Nanobody substitutions against a lipocalin-like protein from Segatella copri

The surface covered by the nanobody combined aromatic and aliphatic side chains on the target's β-strands with neighboring loops and a short helical stretch, both rich in acidic residues. The target was a lipocalin-like domain-containing protein from Segatella copri.

Target sequence: MKTNIVGTWELTHIKGWYWADDEDESHITVDKSPESDDKFRFSLNANGGCIWYDYDAGTWKSYSGITKYELNANILIIKDSYSSGDETDWQTCKRFKIVSIKGNTMICTVCLMDEGDTERLHLRKDKY

Starting nanobody sequence: EVQLVESGGGLVQAGGSLRLSCVASGIIFRLSAMAWYRQPPGNERDWVATIESRRTKYADSVKGRFTVSRDNAKNTLYLQMNSLEPEDTATYYCWDPDGDIWGQGTLVTVSS

Predicted complex (target, then binder):
């Protein structure tokens, strides 16, 4: 899995469903391309390095502190650095559950507190 | 670094309303599940509300009175509290489960 994860990945589609509310057992279907405030990219390097990008006002902008990732089974963990005394430490800032990686396509979900993974994020590996 | 900062607490009379904010930095906010907890004086921290992706969930004691929401453009989580009761008096915290990070809290006091 780690070798297949190396590269630059971009969110290209959101597909699935979510509950209408906590008292209603009906669900709302989602099948759409990302809007501007949904868009993200990340680059994962073979040495554990990471760059995270948000889309802001028509421009991709990177997070300078988010420079590391870990893969624990099928959980991709994105980490931000912080100072603790004289040392640099690492803190989880995002977790994804990887459903599959097939060729240049990754399907994942965000890790939720109480519910199973119902919205699937479709990411495509950038050739560059 | 990841930080969560709550604000908007204060003194309010029973039946009143208050809106809390939690500004996040250093997290990938637009994809995060986020939660509100509260700690009444001398008690343990209790779950209040969660917003995941597009779904909200509430503790029974606040349903119909409190509304959690988010503004991804401002990296801000909100808690709108209506019909406040003295039992709602507590320090309110926001929580990022991915990083297991808590804010410093904001005190809400509801007087009778």

All structures and effects described here came from a prediction model rather than experiment, so real binding may differ. Residues are numbered sequentially along each chain, not by an antibody scheme. Every substitution was in the binder, and each design was compared with the baseline, the best design up to that point.

R54N replaced a CDR2 arginine that lay against target Tyr18 and formed a salt bridge with Glu119, close to the like-charged Lys32. Predicted binding was essentially unchanged. Asn54 made no lasting contact, which suggests that the arginine contributed little on balance in this pose. The starting nanobody remained the baseline.

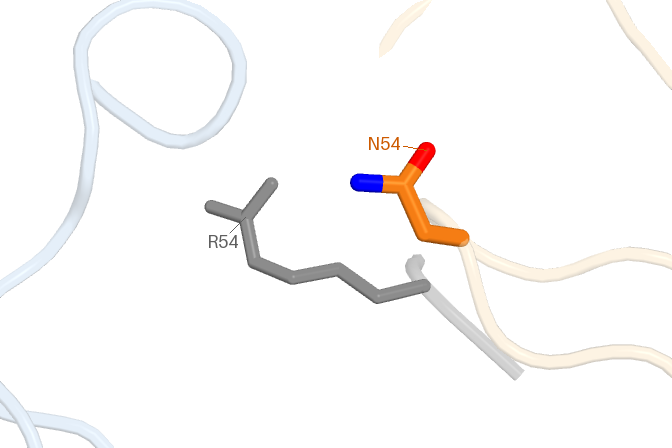
R54N, with the old side chain in gray and the new in orange; target residues, blue in the close-ups, are too distant to be drawn here. These views use one predicted model apiece and draw its polar contacts as dashes; the discussion ignores those that don't recur across predictions.

R55V changed the next CDR2 residue, which touched target Trp19 and hydrogen-bonded to the backbone of Asp21. The design matched the baseline in predicted binding and was not kept. Val55 rested on target Tyr18 instead, perhaps trading one modest contact for another.

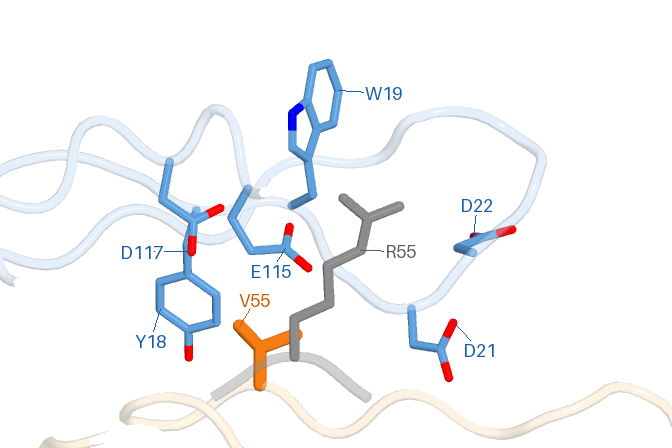
R55V with target Tyr18, Trp19 and Asp21.

Y58A removed a CDR2 ring that only grazed target Asp22. Again predicted binding held level, and the baseline stayed. Ala58 was just as marginal a contact, consistent with a position at the edge of the interface.

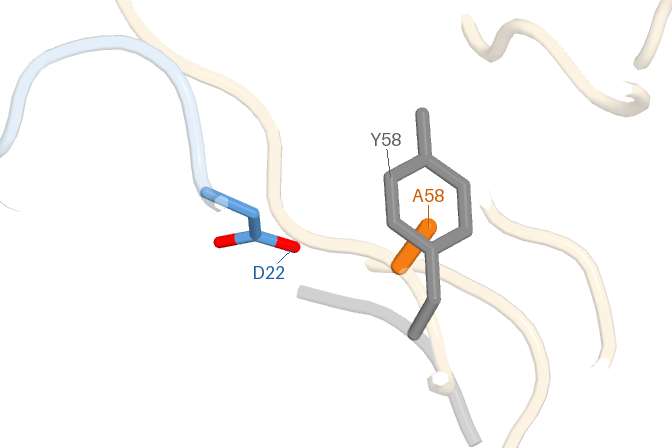
Y58A with target Asp22.

L31F altered a CDR1 leucine that sat among target Phe40, Trp52, Lys94 and Phe96, with a backbone hydrogen bond to Lys94. Predicted binding improved, and this design became the baseline. The pose shifted, and Phe31 lost the hydrogen bond but kept all four neighbors and added target Val110. The larger ring probably filled this aromatic patch more completely.

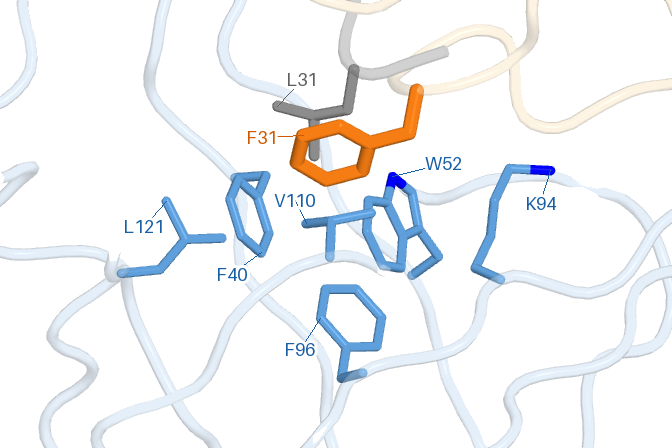
L31F with target Phe40, Trp52, Lys94, Phe96 and Val110.

R30E/T56H/K57D changed one CDR1 and two CDR2 residues. Arg30 had bonded to the target backbone from Asp37 to Lys39 and paired with Asp54, Thr56 had brushed target Asp21 and Asp22, and Lys57 had paired with target Asp114. Predicted binding was far weaker, and the design was dropped. No reliable pose emerged. Two charge reversals facing acidic residues are a plausible cause, though their effects were not separated.

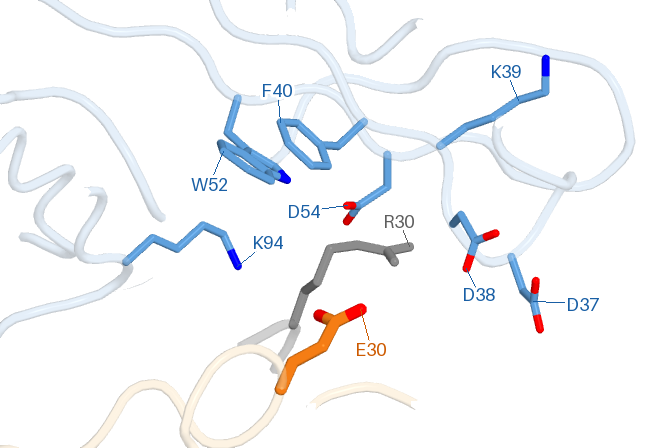
R30E with target Asp37, Asp38, Lys39 and Asp54.

F31Y/E52I/R55K also spanned both loops. Phe31 occupied the aromatic patch, and Arg55 touched target Trp19 and Glu115. Glu52 lay on target Leu112 and Met113 and bonded to the nearby backbone, close to the acidic Asp114 and Glu115. Predicted binding was stronger, making this the new baseline.

The pose shifted again. Tyr31 now lay against target Leu11, Ile14, Phe40 and Leu121 and hydrogen-bonded to Asp38, while binder Phe29 occupied the aromatic patch. Ile52 covered target Leu112 and Met113 without bringing a negative charge, and Lys55 formed salt bridges with target Asp114 and Asp117. Each change made chemical sense, but this design alone could not apportion the gain.

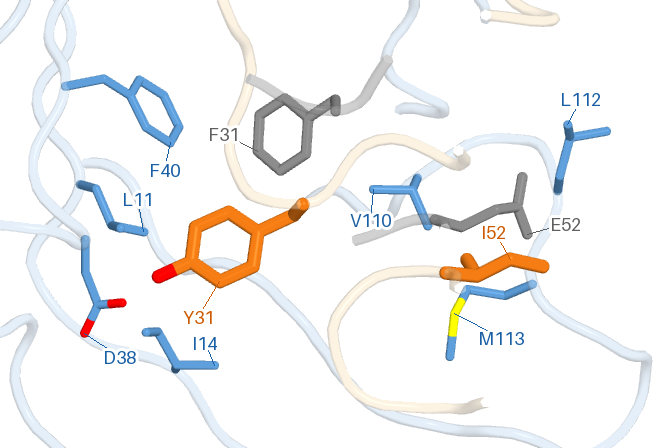
F31Y and E52I with target Leu11, Ile14, Asp38, Phe40, Leu112 and Met113.

I27M/S53W/D96K touched all three CDRs. Ile27 had rested on target Trp52, Tyr63 and Cys93, Ser53 had hydrogen-bonded to target Glu119, and Asp96 had paired with target Lys94. Predicted binding fell sharply, so the baseline stood. In a shifted pose, Met27 and Lys96 scarcely reached the target, while Trp53 lay on target Val110, Leu112 and Glu119. Lost packing, added bulk and the broken salt bridge could each have contributed.

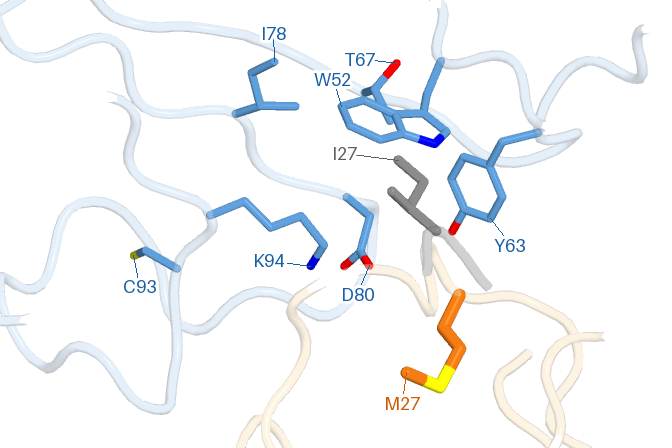
I27M with target Trp52, Tyr63, Asp80 and Cys93.

S32Y enlarged a CDR1 serine that made only glancing contact with target Lys94 and Val110. The result was much weaker predicted binding, and it was discarded. Tyr32 did pack against both residues, but binder Ala33 lost target Leu112 and binder Lys55 lost its salt bridge to Asp114. The ring may have disturbed the fit of the surrounding loops.

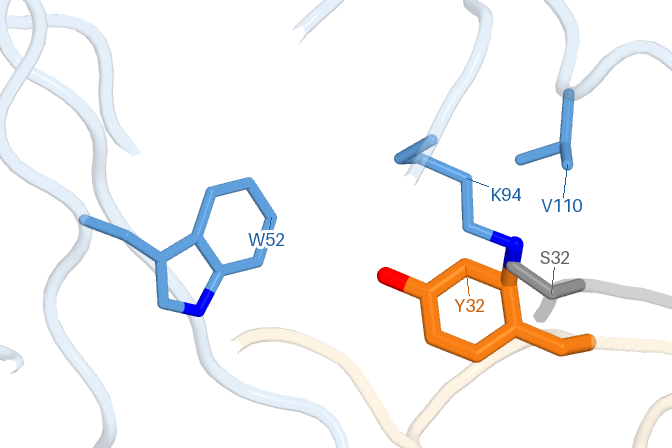
S32Y with target Lys94 and Val110.

A33S added a hydroxyl to the CDR1 alanine resting on target Leu112. Predicted binding was greatly reduced, and alanine was retained. Ser33 still touched Leu112, and contacts near the binder's N-terminus rearranged. A polar group may suit this nonpolar spot poorly, but the contacts did not explain so large a loss.

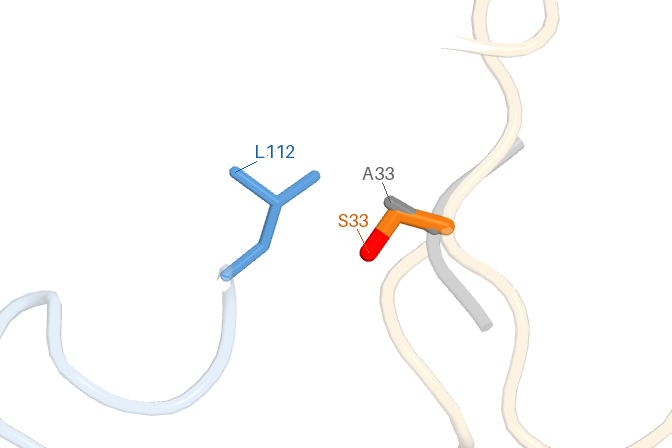
A33S with target Leu112.

F29W enlarged the CDR1 ring surrounded by target Phe40, Trp52, Lys94, Phe96, Val110 and Leu121. The design fell far below the baseline in predicted binding. Trp29 kept most of these neighbors but lost Leu121, and the salt bridge from binder Asp96 to target Lys94 disappeared. The indole was probably too large to seat as phenylalanine had.

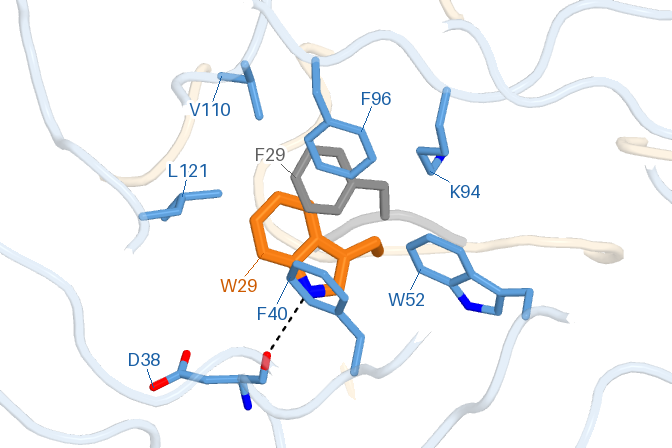
F29W with target Phe40, Trp52, Lys94, Phe96, Val110 and Leu121.

I27F/Y31F/S32G stayed within CDR1, where Ile27 touched target Trp52, Tyr63 and Cys93, Tyr31 bonded to target Asp38, and Ser32 skimmed target Lys94 and Val110. Predicted binding was much weaker, and none of the three was kept. Phe27 added contacts with target Ile78 and Asp80, Phe31 kept its packing but lost the hydrogen bond, and Gly32 made little contact. The missing hydroxyl or a more flexible loop might have outweighed the added packing.

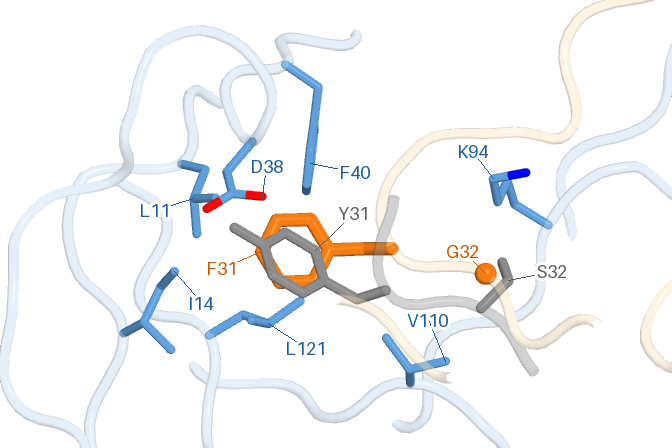
Y31F and S32G with target Leu11, Ile14, Asp38, Phe40 and Val110.

R30M/I52D/S53D replaced the arginine engaging target Asp37, Asp38 and Asp54, the isoleucine on target Leu112 and Met113, and the serine bonded to target Glu119. A large drop in predicted binding ruled it out. The model could not place this binder with confidence. Removing one positive charge and adding two negative ones likely worked against such an acidic surface.

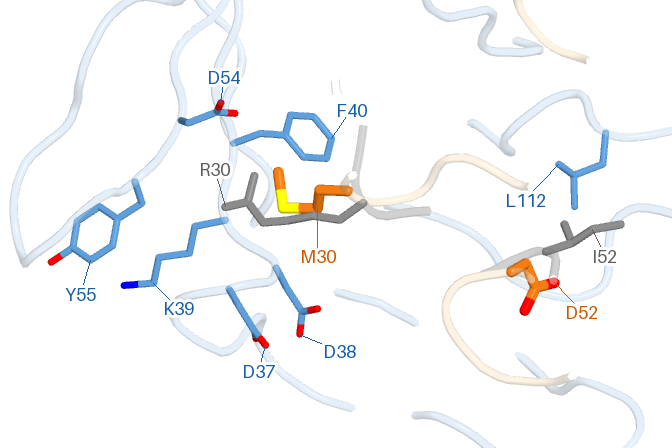
R30M and I52D with target Asp37, Asp38, Asp54 and Leu112.

I28P/Y31F/D98W combined two CDR1 substitutions with one in CDR3. Ile28 had only light contact with target Trp52, Asp54 and Lys94, Tyr31 bonded to target Asp38, and Asp98 held target Arg95 by a salt bridge and a bond to its backbone. Predicted binding was far weaker, and the baseline was kept. With no dependable pose, the cause remained open: proline could have distorted CDR1, and the other substitutions removed polar partners.

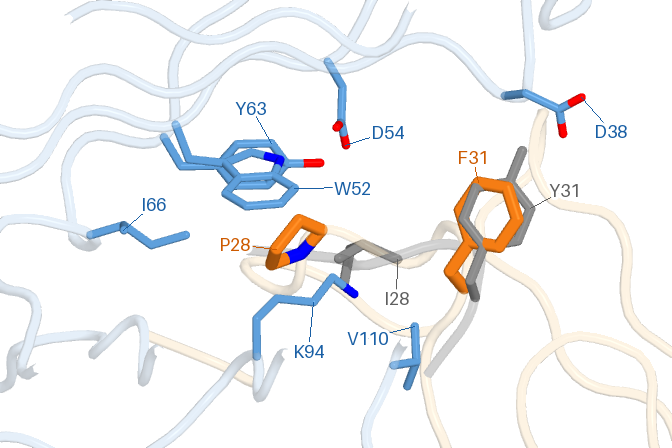
Y31F and I28P with target Asp38, Trp52, Asp54 and Lys94.

I52V trimmed one carbon from the CDR2 side chain covering target Leu112 and Met113. Predicted binding was reduced, so isoleucine stayed. Val52 lost both contacts and only brushed target Val110, while binder Phe29 lost target Phe96 and Val110. Valine appeared too short to bridge the gap.

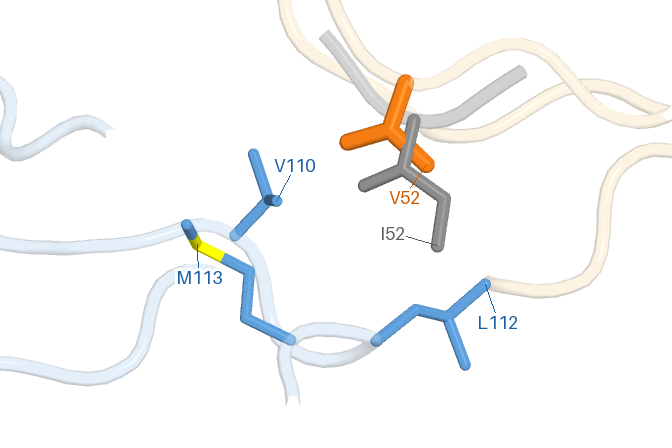
I52V with target Val110, Leu112 and Met113.

I27V made the same trim in CDR1, at the residue lying on target Trp52, Tyr63 and Cys93. Here predicted binding dropped steeply, and the substitution was rejected. Val27 had no persistent contact, and binder Phe29 came away from target Phe40, Trp52 and Lys94. Ile27 therefore seemed to help hold the loop in register.

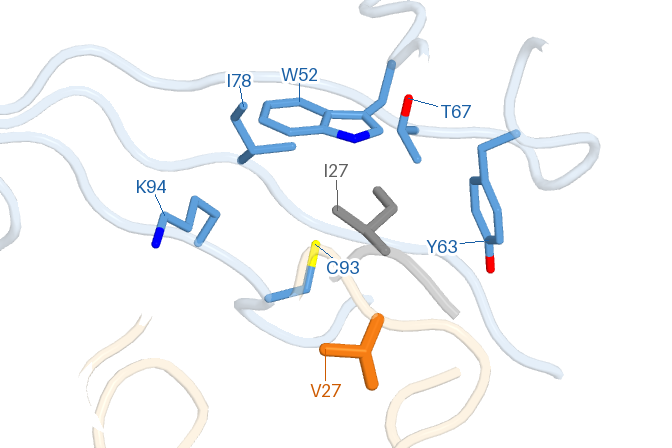
I27V with target Trp52, Tyr63 and Cys93.

S53D replaced the CDR2 hydroxyl that bonded to target Glu119 with a carboxylate. Much weaker predicted binding left the baseline in place. Asp53 sat near target Asp38 and Glu119, and binder Arg54 and Lys55 lost their salt bridges to Glu119 and Asp114, respectively. Charge repulsion was the likely cause.

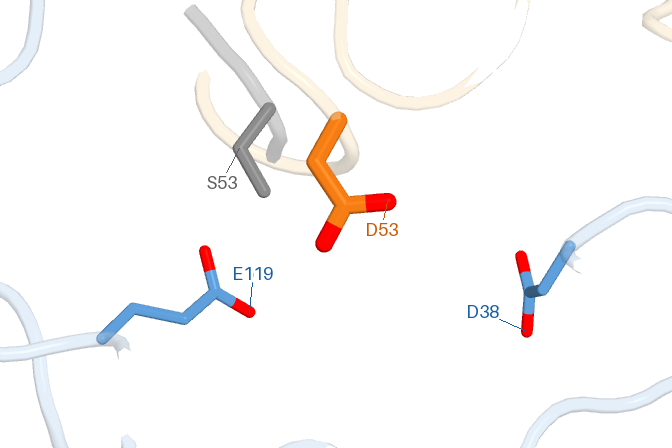
S53D with target Asp38 and Glu119.

I52E restored the original glutamate where isoleucine covered target Leu112 and Met113. Predicted binding was greatly reduced, and the reversion was not kept. Glu52 reached both residues and bonded to the backbone of target Asp114, but binder Phe29 and Ala33 lost packing contacts. This isolated Ile52 as important in this background, probably because a carboxylate fits poorly against nonpolar residues beside an aspartate.

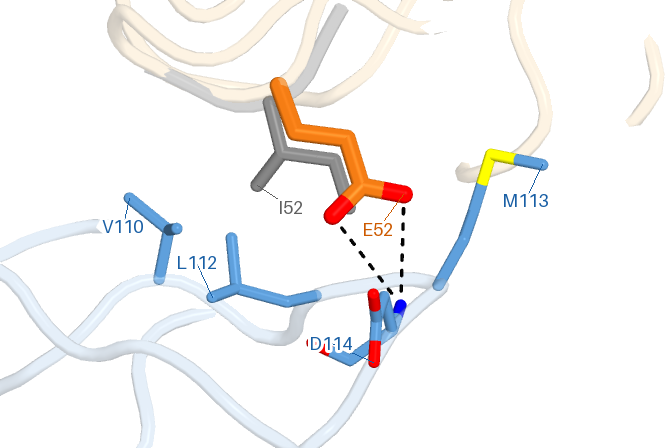
I52E with target Leu112, Met113 and Asp114.

F29W/S32Y/A33S changed the ring in the aromatic patch, the serine near target Lys94 and Val110, and the alanine on target Leu112. As with each substitution alone, predicted binding was far weaker, and the baseline held. Trp29 bonded to the backbone of target Asp38 but lost Phe96, Tyr32 touched target Val110, and Ser33 nearly lost Leu112. The three evidently did not compensate for one another.

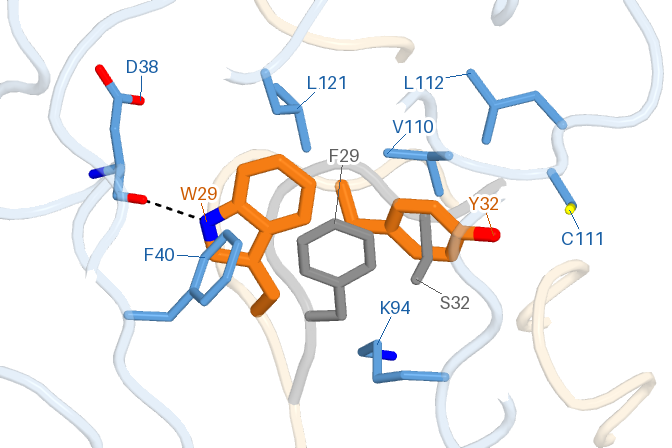
F29W and S32Y with target Asp38, Phe40, Lys94 and Val110.

I52V/S53Y/G99T replaced the isoleucine on target Leu112 and Met113, the serine bonded to target Glu119, and a CDR3 glycine just within reach of target Thr92. Predicted binding fell well below the baseline, and the design was set aside. Val52 made little contact, Tyr53 touched target Ile14 and Glu119 and bonded to Lys32, and Thr99 lay on target Thr92 and Cys93. Binder Phe29, however, lost much of the aromatic patch, which may have outweighed those gains.

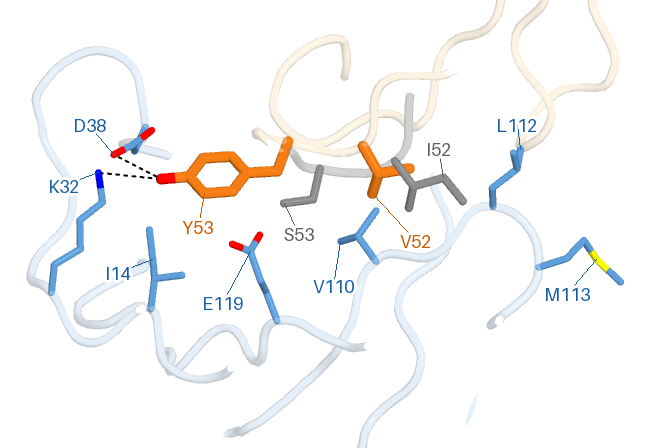
S53Y and I52V with target Ile14, Lys32, Val110, Leu112 and Glu119.

The best design overall carried L31Y/E52I/R55K relative to the start. Its predicted binding was far stronger than that of the starting nanobody, and its interface was modelled with moderate confidence.

Final nanobody sequence: EVQLVESGGGLVQAGGSLRLSCVASGIIFRYSAMAWYRQPPGNERDWVATIISRKTKYADSVKGRFTVSRDNAKNTLYLQMNSLEPEDTATYYCWDPDGDIWGQGTLVTVSS

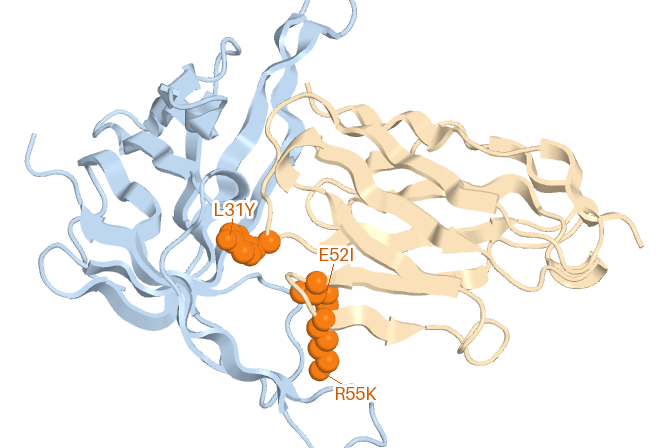
The final complex, with the target in pale blue, the binder in pale orange and the side chains that differ from the start as orange spheres.

The predictions favored a closely fitted nonpolar center supplied mainly by CDR1. Binder position 29 preferred phenylalanine to tryptophan in the patch around target Phe40, Trp52 and Phe96. Position 27 did best with isoleucine against target Trp52, Tyr63 and Cys93. Tyrosine at binder position 31 combined packing with a bond to target Asp38, although its hydroxyl was never tested alone. Target Leu112 and Met113 were best served by binder Ile52, with Ala33 also on Leu112, and small serines suited binder positions 32 and 53.

Around that center, the favored design matched charges. Binder Arg30, Arg54, Lys55 and Lys57 faced target acids, and binder Asp96 and Asp98 faced target Lys94 and Arg95, though these pairs were less firmly established individually. Binder positions 54, 55 and 58 tolerated change in the starting pose. The predictions argued against acids at 52 or 53, valine at 27 or 52, a hydroxyl at 33, and larger rings at 29 or 32. New contacts repeatedly failed to improve predicted binding when the existing fit was disturbed.